User: How does a small protein grip a surface where greasy side chains lie among lysines and arginines, so that covering the former means accommodating the charges of the latter? My target is an autophagy-related protein from Mucor, and the design is a 76-residue minibinder.

Target: MTTTSKPASFKSRHSFDARLKESKRILSKYPDRIPIICEKVEGNNIARMAKQKYLIPSDICLGQFIYSIRKHIRLSEEKAIYMYIGGNIPAVSESLASLYAQYKDQDGFLYLNYAGENTFGCAL

Starting binder: MKKLLEKFDKVKIIFKSGRVEEYIKESIDEEGLYVFLRPKDDPTGILRKWYTYEELEENVKSIRVEGDELIIELNL

Modelled complex:
Amino acid sequence: MTTTSKPASFKSRHSFDARLKESKRILSKYPDRIPIICEKVEGNNIARMAKQKYLIPSDICLGQFIYSIRKHIRLSEEKAIYMYIGGNIPAVSESLASLYAQYKDQDGFLYLNYAGENTFGCAL
Amino acid sequence: MKKLLEKFDKVKIIFKSGRVEEYIKESIDEEGLYVFLRPKDDPTGILRKWYTYEELEENVKSIRVEGDELIIELNL
Repeated sequence: MTTTSKPASFKSRHSFDARLKESKRILSKYPDRIPIICEKVEGNNIARMAKQKYLIPSDICLGQFIYSIRKHIRLSEEKAIYMYIGGNIPAVSESLASLYAQYKDQDGFLYLNYAGENTFGCAL
Repeated sequence: MKKLLEKFDKVKIIFKSGRVEEYIKESIDEEGLYVFLRPKDDPTGILRKWYTYEELEENVKSIRVEGDELIIELNL
């Protein structure tokens, strides 16, 4: 085995009711922010973030969020990062408010998945 | 843990993997359930992570103070 163990997803670790209660509570306190779960795409060799829960101003565009994530995970300048919602790569110019309106889960979170380029192959 | 977190603006978290994340504690919600942390390594300042106090207390391995900084080791 050459790969590390994967952590369980946010949805698998928390019941629907618990997730809905948390998103409703955080939105009631911060209605101009977007509660985001940002998780690594499985089978990708990009760095895994230790924590997936973020609260981001709604007027921030996806591109700004990606830039901040790159810096937080200290991704090398030559490596790309892609952000997915479901099977789609949204336009980086879209605001998080727009993406939330379009793609929010029934539990009230916006789920994003990130992946890098596999510059070293897919063995990992 | 709550009273200690309320006293410090600088928080360092050491994770099970050995990853170290440095934060500025931004605020504590009025009901005292959440801790909001702004990562120091985000130059835009837009990222906000949040933890519940319950989440931190359930996973804490150690807490110590170094100068003006609170150091928390988590089993996460």

Model: It has to balance packing against polar pairing. All structures and binding effects discussed here are computed predictions, and none is a laboratory measurement. Mutations are always in the binder, and each mutant is compared with the baseline, the best design so far.

User: What about E31N, L47G and K49L together?

Model: Binder Glu31 pairs with target Arg25, loop residue Leu47 nestles against target Tyr54, Phe65, Ser68, Ile69 and His72, and Lys49 meets target Lys51, Tyr54 and His72. The combination is predicted to be damaging. No reliable bound structure emerges. Losing leucine's packing is a plausible cause, though the mutations cannot be separated.

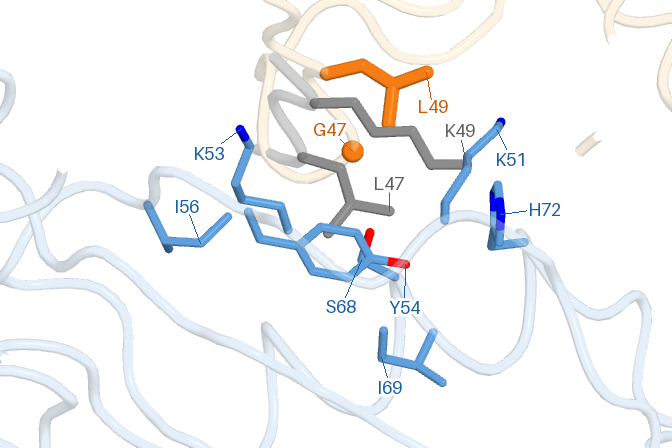
L47G and K49L near target Tyr54, Ile69 and His72, with old side chains gray, new ones orange and target residues blue. Here and below, any dashes link polar atoms that lie close in one sampled model; a bond that most other predictions lack is treated as absent in the text.

User: And W50P?

Model: Trp50, on the binder's fourth strand, hydrogen-bonds to target Glu22 and lies against Ile26, Pro35, Lys53, Tyr54, Leu55 and Phe109. Proline is predicted to be damaging, leaving the binder's placement uncertain. It probably sacrifices the broad ring contact and distorts the strand.

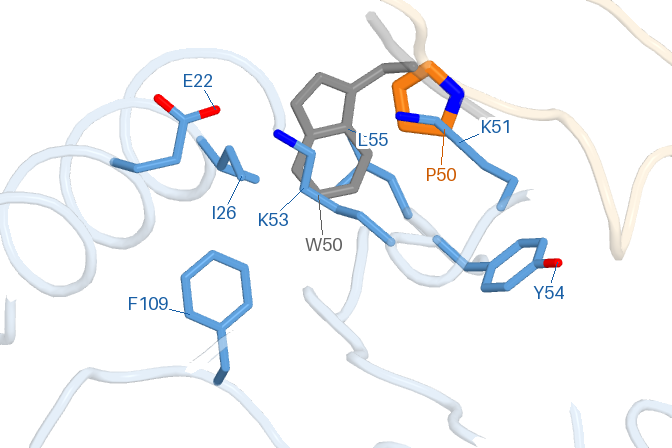
W50P amid target Glu22, Ile26, Leu55 and Phe109.

User: What does I46K do?

Model: Binder loop residue Ile46 rests on target Ile60, Gln64 and Ser68. This mutation is predicted to be damaging. Its contacts cannot be assigned, but a charge may be costly beside target Ile60.

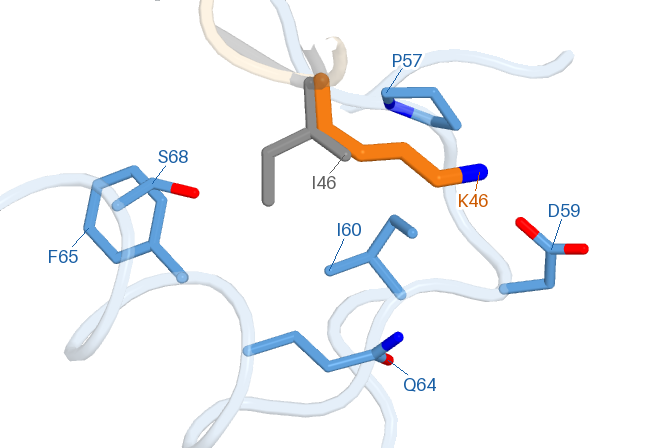
I46K laid onto the baseline pose, near target Ile60, Gln64 and Ser68.

User: How about E55G?

Model: Glu55, in the binder's second helix, forms salt bridges with target Lys51 and Lys53. Glycine is predicted to be damaging. No dependable pose results; lost charge pairing and a floppier helix are both possible reasons.

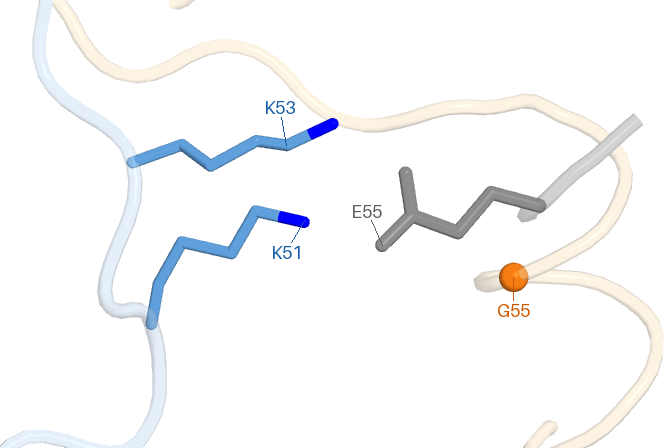
E55G beside target Lys51 and Lys53.

User: What happens with T44S, R48K and K49T?

Model: Binder Thr44 touches target Tyr67 and hydrogen-bonds to Ser68. Binder Arg48 pairs its backbone with target Leu55, near the like-charged Arg33, while binder Lys49 meets target Lys51, Tyr54 and His72. The trio is predicted to be advantageous and becomes the baseline. Ser44 and Lys48 preserve their predecessors' hydrogen bonds, and Thr49 gives up target His72 for a hydrogen bond to the backbone of Lys53. That may secure the strand pairing, although no single mutation can take the credit.

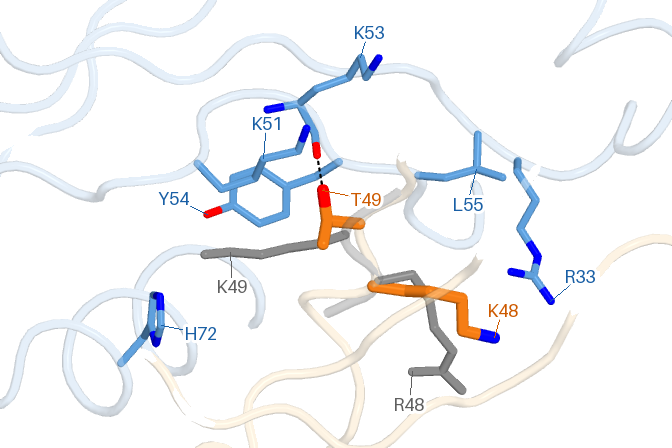
R48K and K49T with target Arg33, Lys53 and Leu55.

User: And L47G, T49L and W50A?

Model: Binder Leu47 sits against target Phe65 and Ile69, Thr49 bonds to target Lys53, and Trp50 reaches target Ile26 and Phe109. This mutant is predicted to be severely damaging, with no trustworthy pose. Stripping away both large hydrophobic side chains probably hollows out the interface.

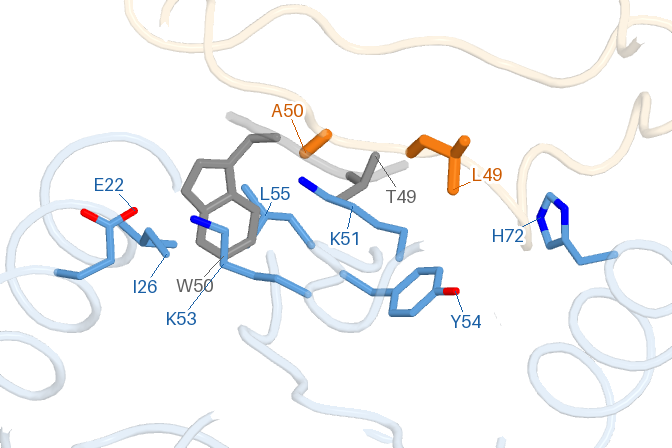
W50A and T49L near target Ile26, Lys53 and Tyr54.

User: What of D42K with W50I?

Model: Binder loop residue Asp42 hydrogen-bonds to target Ser68, and Trp50 to target Glu22 amid its hydrophobic contacts. The pair is predicted to be highly damaging, and the bound arrangement is unresolved. Isoleucine lacks tryptophan's reach and side-chain donor, and lysine may clash with this basic surface.

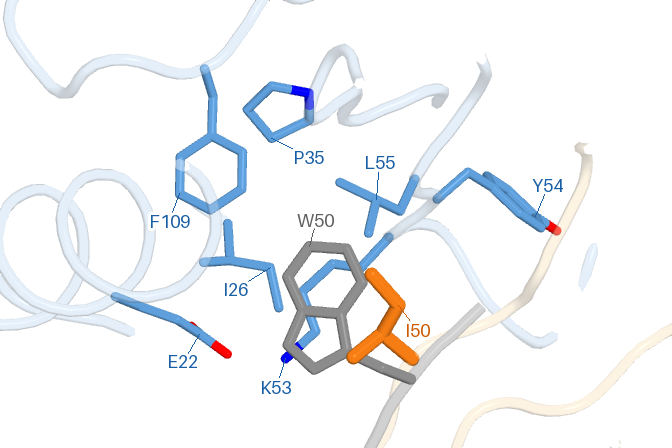
W50I laid onto the baseline pose, among target Glu22, Ile26 and Phe109.

User: How do L33G and F36G fare?

Model: On the binder's third strand, Leu33 leans on target Arg25, and Phe36 on target Ile26 and Tyr30. The glycines are predicted to be tolerated, with no real change, so the baseline stays. Neither holds a lasting contact, but hydrogen bonds appear elsewhere, including binder Ser27 to target Tyr30, while others to target Ser68 vanish. The original packing seems dispensable or compensated.

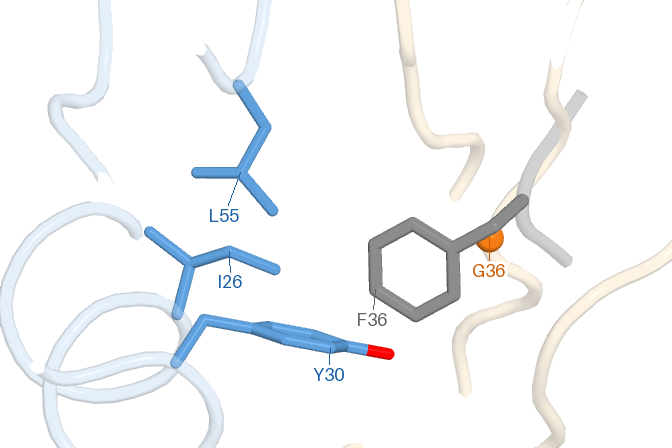
F36G opposite target Ile26, Tyr30 and Leu55.

User: What about R19M?

Model: Arg19, on the binder's second strand, only grazes target Arg48, Ala50, His72 and Ile73. Methionine is predicted to be advantageous and is carried forward. It settles against target Arg48, Met49 and Ala50, although binder Glu55 loses its bridge to target Lys51. A neutral, flexible chain probably suits this loop better than a positive charge beside the target's arginine.

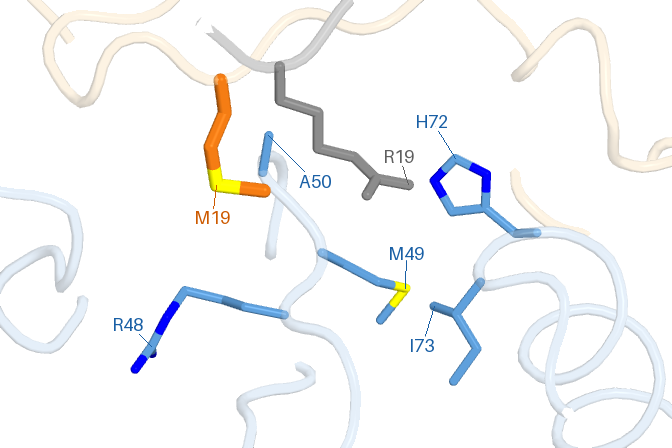
R19M beside target Arg48, Met49 and Ala50.

User: And Y34V, F36P and K48I?

Model: Binder Tyr34 covers target Arg25, Ile26 and Lys29, Phe36 touches target Ile26, Tyr30 and Leu55, and Lys48 pairs with target Leu55's backbone. Together these mutations are predicted to be strongly damaging. The binder shifts: Val34 meets target Tyr30, Pro36 has no stable partner, and Ile48 keeps the backbone bond while touching target Arg33. Losing the tyrosine ring or putting proline in a strand could be responsible.

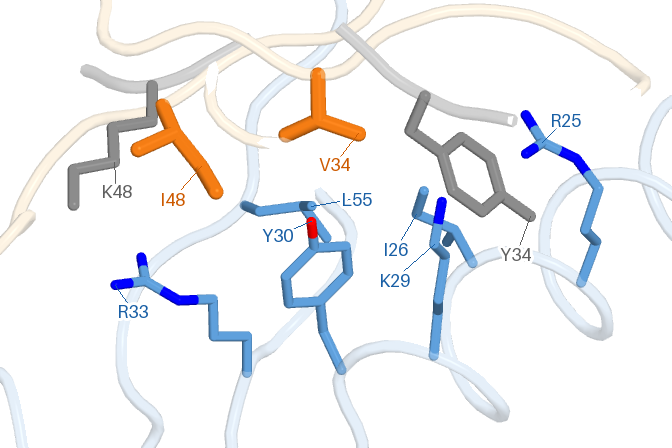
K48I and Y34V with target Arg25, Tyr30, Arg33 and Leu55.

User: What comes of Y34D, P39N and W50L?

Model: Binder Tyr34 lies along the target helix bearing Arg25 and Lys29, Pro39 touches target His72, and Trp50 spans target Glu22 to Phe109. The set is predicted to be very damaging. Asp34 gains salt bridges to target Arg25 and Lys29, and Asn39 still touches His72, but Leu50 misses target Glu22 and Phe109. New charge pairs apparently cannot make up for the lost aromatic contacts.

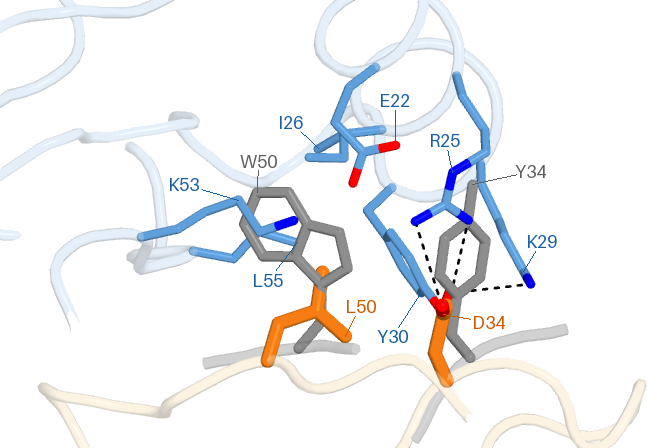
W50L and Y34D near target Glu22, Arg25, Ile26 and Lys29.

User: What does E31R do?

Model: In this baseline, binder loop residue Glu31 bridges to target Lys29. Reversing the charge is predicted to be tolerated, essentially neutral, and is not kept. Arg31 finds no regular partner, suggesting that this bridge contributes little.

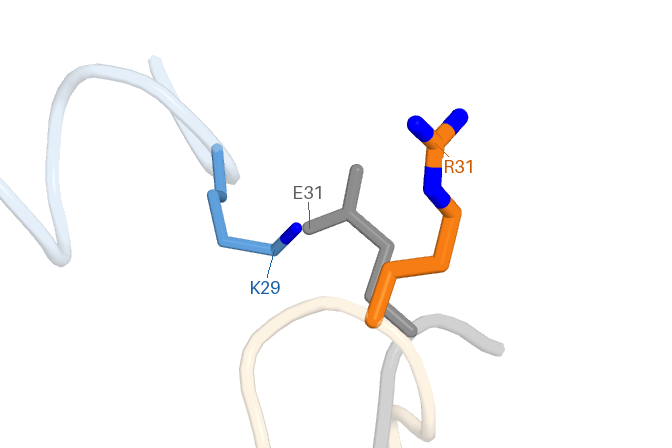
E31R near target Lys29.

User: And D41E?

Model: Binder loop residue Asp41 touches and hydrogen-bonds to target His72. Glutamate is predicted to be tolerated without gain, so aspartate stays. The longer chain forms a salt bridge with target Arg74 instead, probably an even trade.

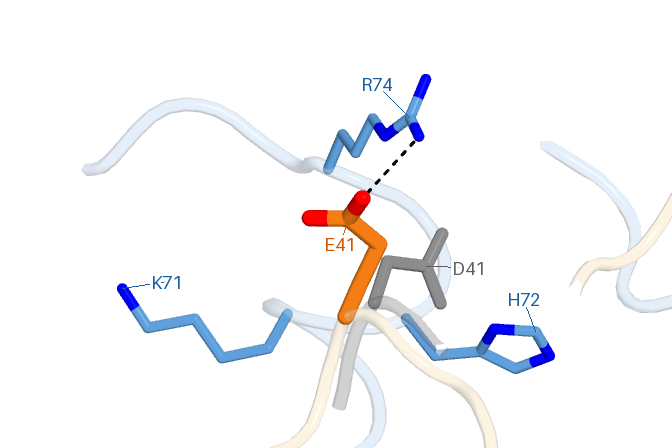
D41E with target Lys71, His72 and Arg74.

User: How about F36V with I46L?

Model: Binder Phe36 contacts target Ile26, Tyr30 and Leu55, while Ile46 contacts target Ile56, Ile60, Gln64 and Ser68. This pair is predicted to be advantageous, making it the new baseline. Val36 has no persistent contact, and Leu46 retains only target Ile60 and Gln64. Elsewhere, binder Tyr34 gains target Tyr30 and binder Leu37 gains target His72. That resettling may help, but the mutated residues' own contacts do not explain the gain.

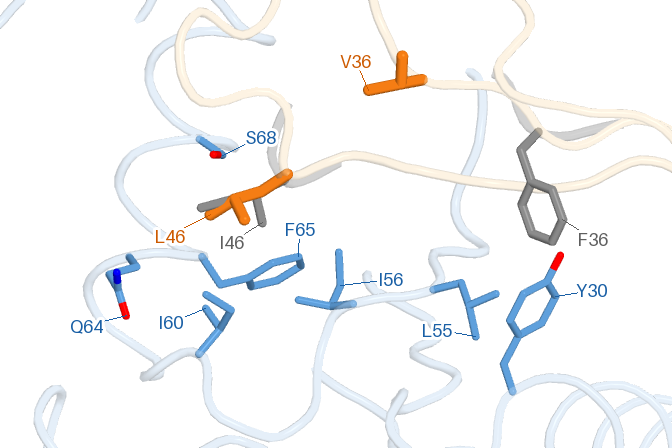
I46L and F36V with target Tyr30, Ile60 and Gln64.

User: What happens with L46T?

Model: Binder Leu46 rests on target Ile60 and Gln64. Threonine is predicted to be advantageous and joins the baseline. It fits against target Ile56, Ile60 and Ser68 and hydrogen-bonds to that serine, while binder Glu26 gains a bridge to target Arg33. With a methyl and a hydroxyl, threonine seems to match this partly greasy, partly polar spot better than pure hydrocarbon or a long, charged lysine.

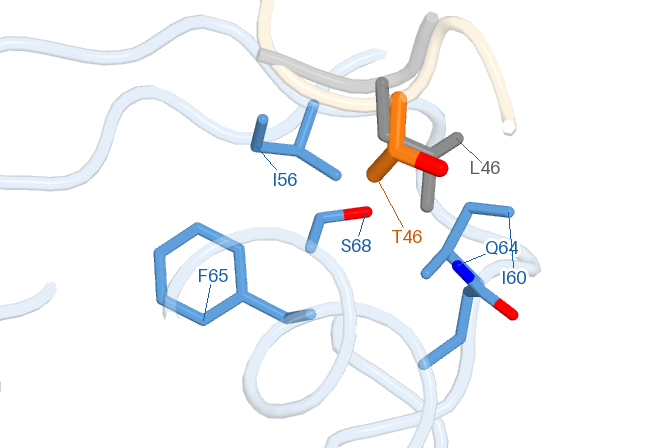
L46T among target Ile56, Ile60 and Ser68.

User: And E26D, Y34E and L47I?

Model: Binder Glu26 pairs with target Arg33, Tyr34 bonds to target Arg25 and covers Ile26, Lys29 and Tyr30, and Leu47 reaches target Phe65, Ile69 and His72. The mutant is predicted to be severely damaging. Asp26 loses the bridge, Glu34 pairs with target Arg25 and Lys29, and Ile47 touches only target Tyr54, Ile56 and Ser68. Isoleucine's earlier branching may prevent a deep fit, though any of these mutations could contribute.

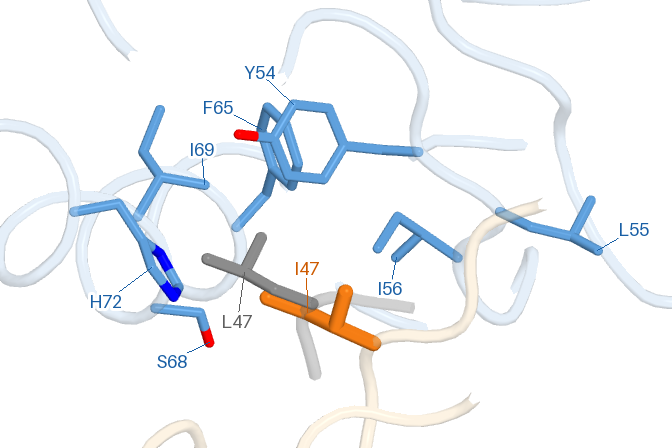
L47I among target Tyr54, Ile56, Phe65 and Ile69.

User: What about E26F and D41Y?

Model: Binder Glu26 bridges to target Arg33, while Asp41 bridges to target Arg74 and shares a backbone hydrogen bond with His72. Replacing both acids is predicted to be highly damaging. Phe26 merely brushes target Tyr30, and Tyr41 skims target Lys71, His72 and Arg74. The rings seem to surrender charge pairing for very little packing.

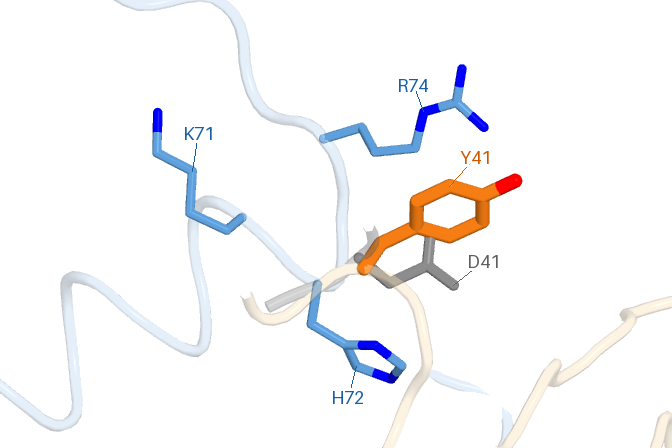
D41Y near target Lys71, His72 and Arg74.

User: How does S27P fare?

Model: Ser27, on the binder's second strand, hydrogen-bonds to target Tyr30. Proline here is predicted to be strongly damaging. It scarcely reaches target Lys29, the binder moves, and binder Met19 leaves target Met49 and Ala50. Lacking both a hydroxyl and a backbone NH, proline probably disturbs the strand as well as the local bond.

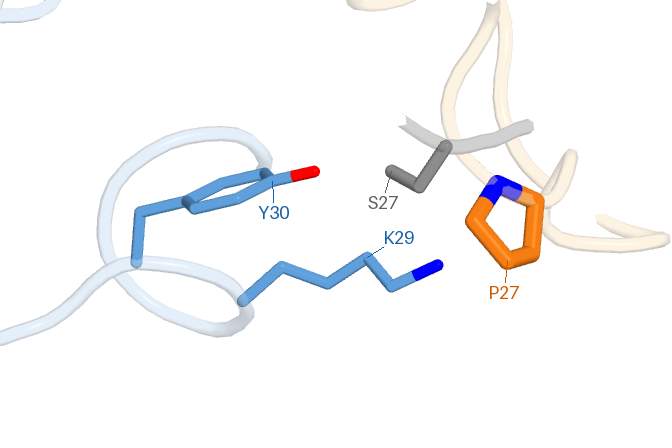
S27P beside target Lys29 and Tyr30.

User: And Y51W?

Model: Tyr51, on the binder's fourth strand, lies against target Lys51. Tryptophan is predicted to be very damaging. It touches the same lysine, so the local contact offers no explanation. The bulkier ring may nudge other regions, since binder Asp29 loses target Lys29 and binder Asp41 loses its backbone bond to target His72.

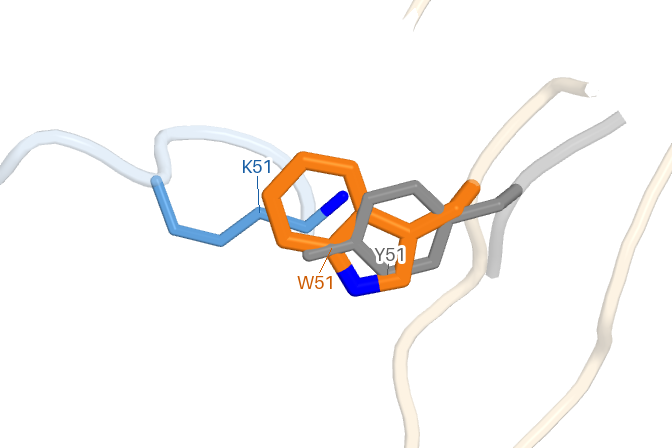
Y51W against target Lys51.

User: Which design comes out best overall?

Model: The one carrying R19M, F36V, T44S, I46T, R48K and K49T. It is predicted to bind far better than the starting design, and its interface is modelled with confidence.

Final binder: MKKLLEKFDKVKIIFKSGMVEEYIKESIDEEGLYVVLRPKDDPSGTLKTWYTYEELEENVKSIRVEGDELIIELNL

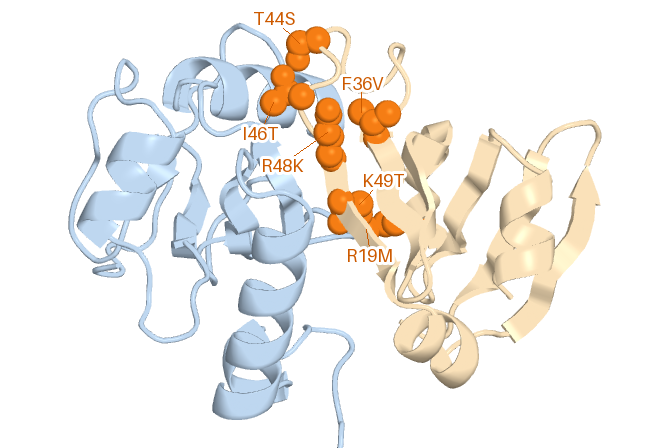
The final complex, with the target pale blue, the binder pale orange and side chains that differ from the start as orange spheres.

User: So what does this target want from a binder?

Model: The predictions favor a binder strand paired with target Leu55's backbone and flanked by hydrophobic anchors. Binder Trp50 supplies a broad ring near target Ile26 and Phe109, with a donor for Glu22. Binder Leu47 reaches target Phe65 and Ile69, and binder Tyr34 covers the helix around target Ile26, though the evidence for these two comes only from combined mutations.

Around that core, they favor a neutral methionine at binder position 19, a small hydroxyl-bearing threonine at 46, and Ser44, Lys48 and Thr49 as a group. Binder Ser27 and Tyr51 are best retained, as are acids facing the target's positive charges at binder position 55 and, less certainly, 26 and 41. Binder positions 31, 33 and 36 look more forgiving.

They disfavor shrinking the anchors, putting proline in the contacting strands, placing lysine at binder position 46 or tryptophan at 51, and giving up aromatic packing in exchange for extra salt bridges.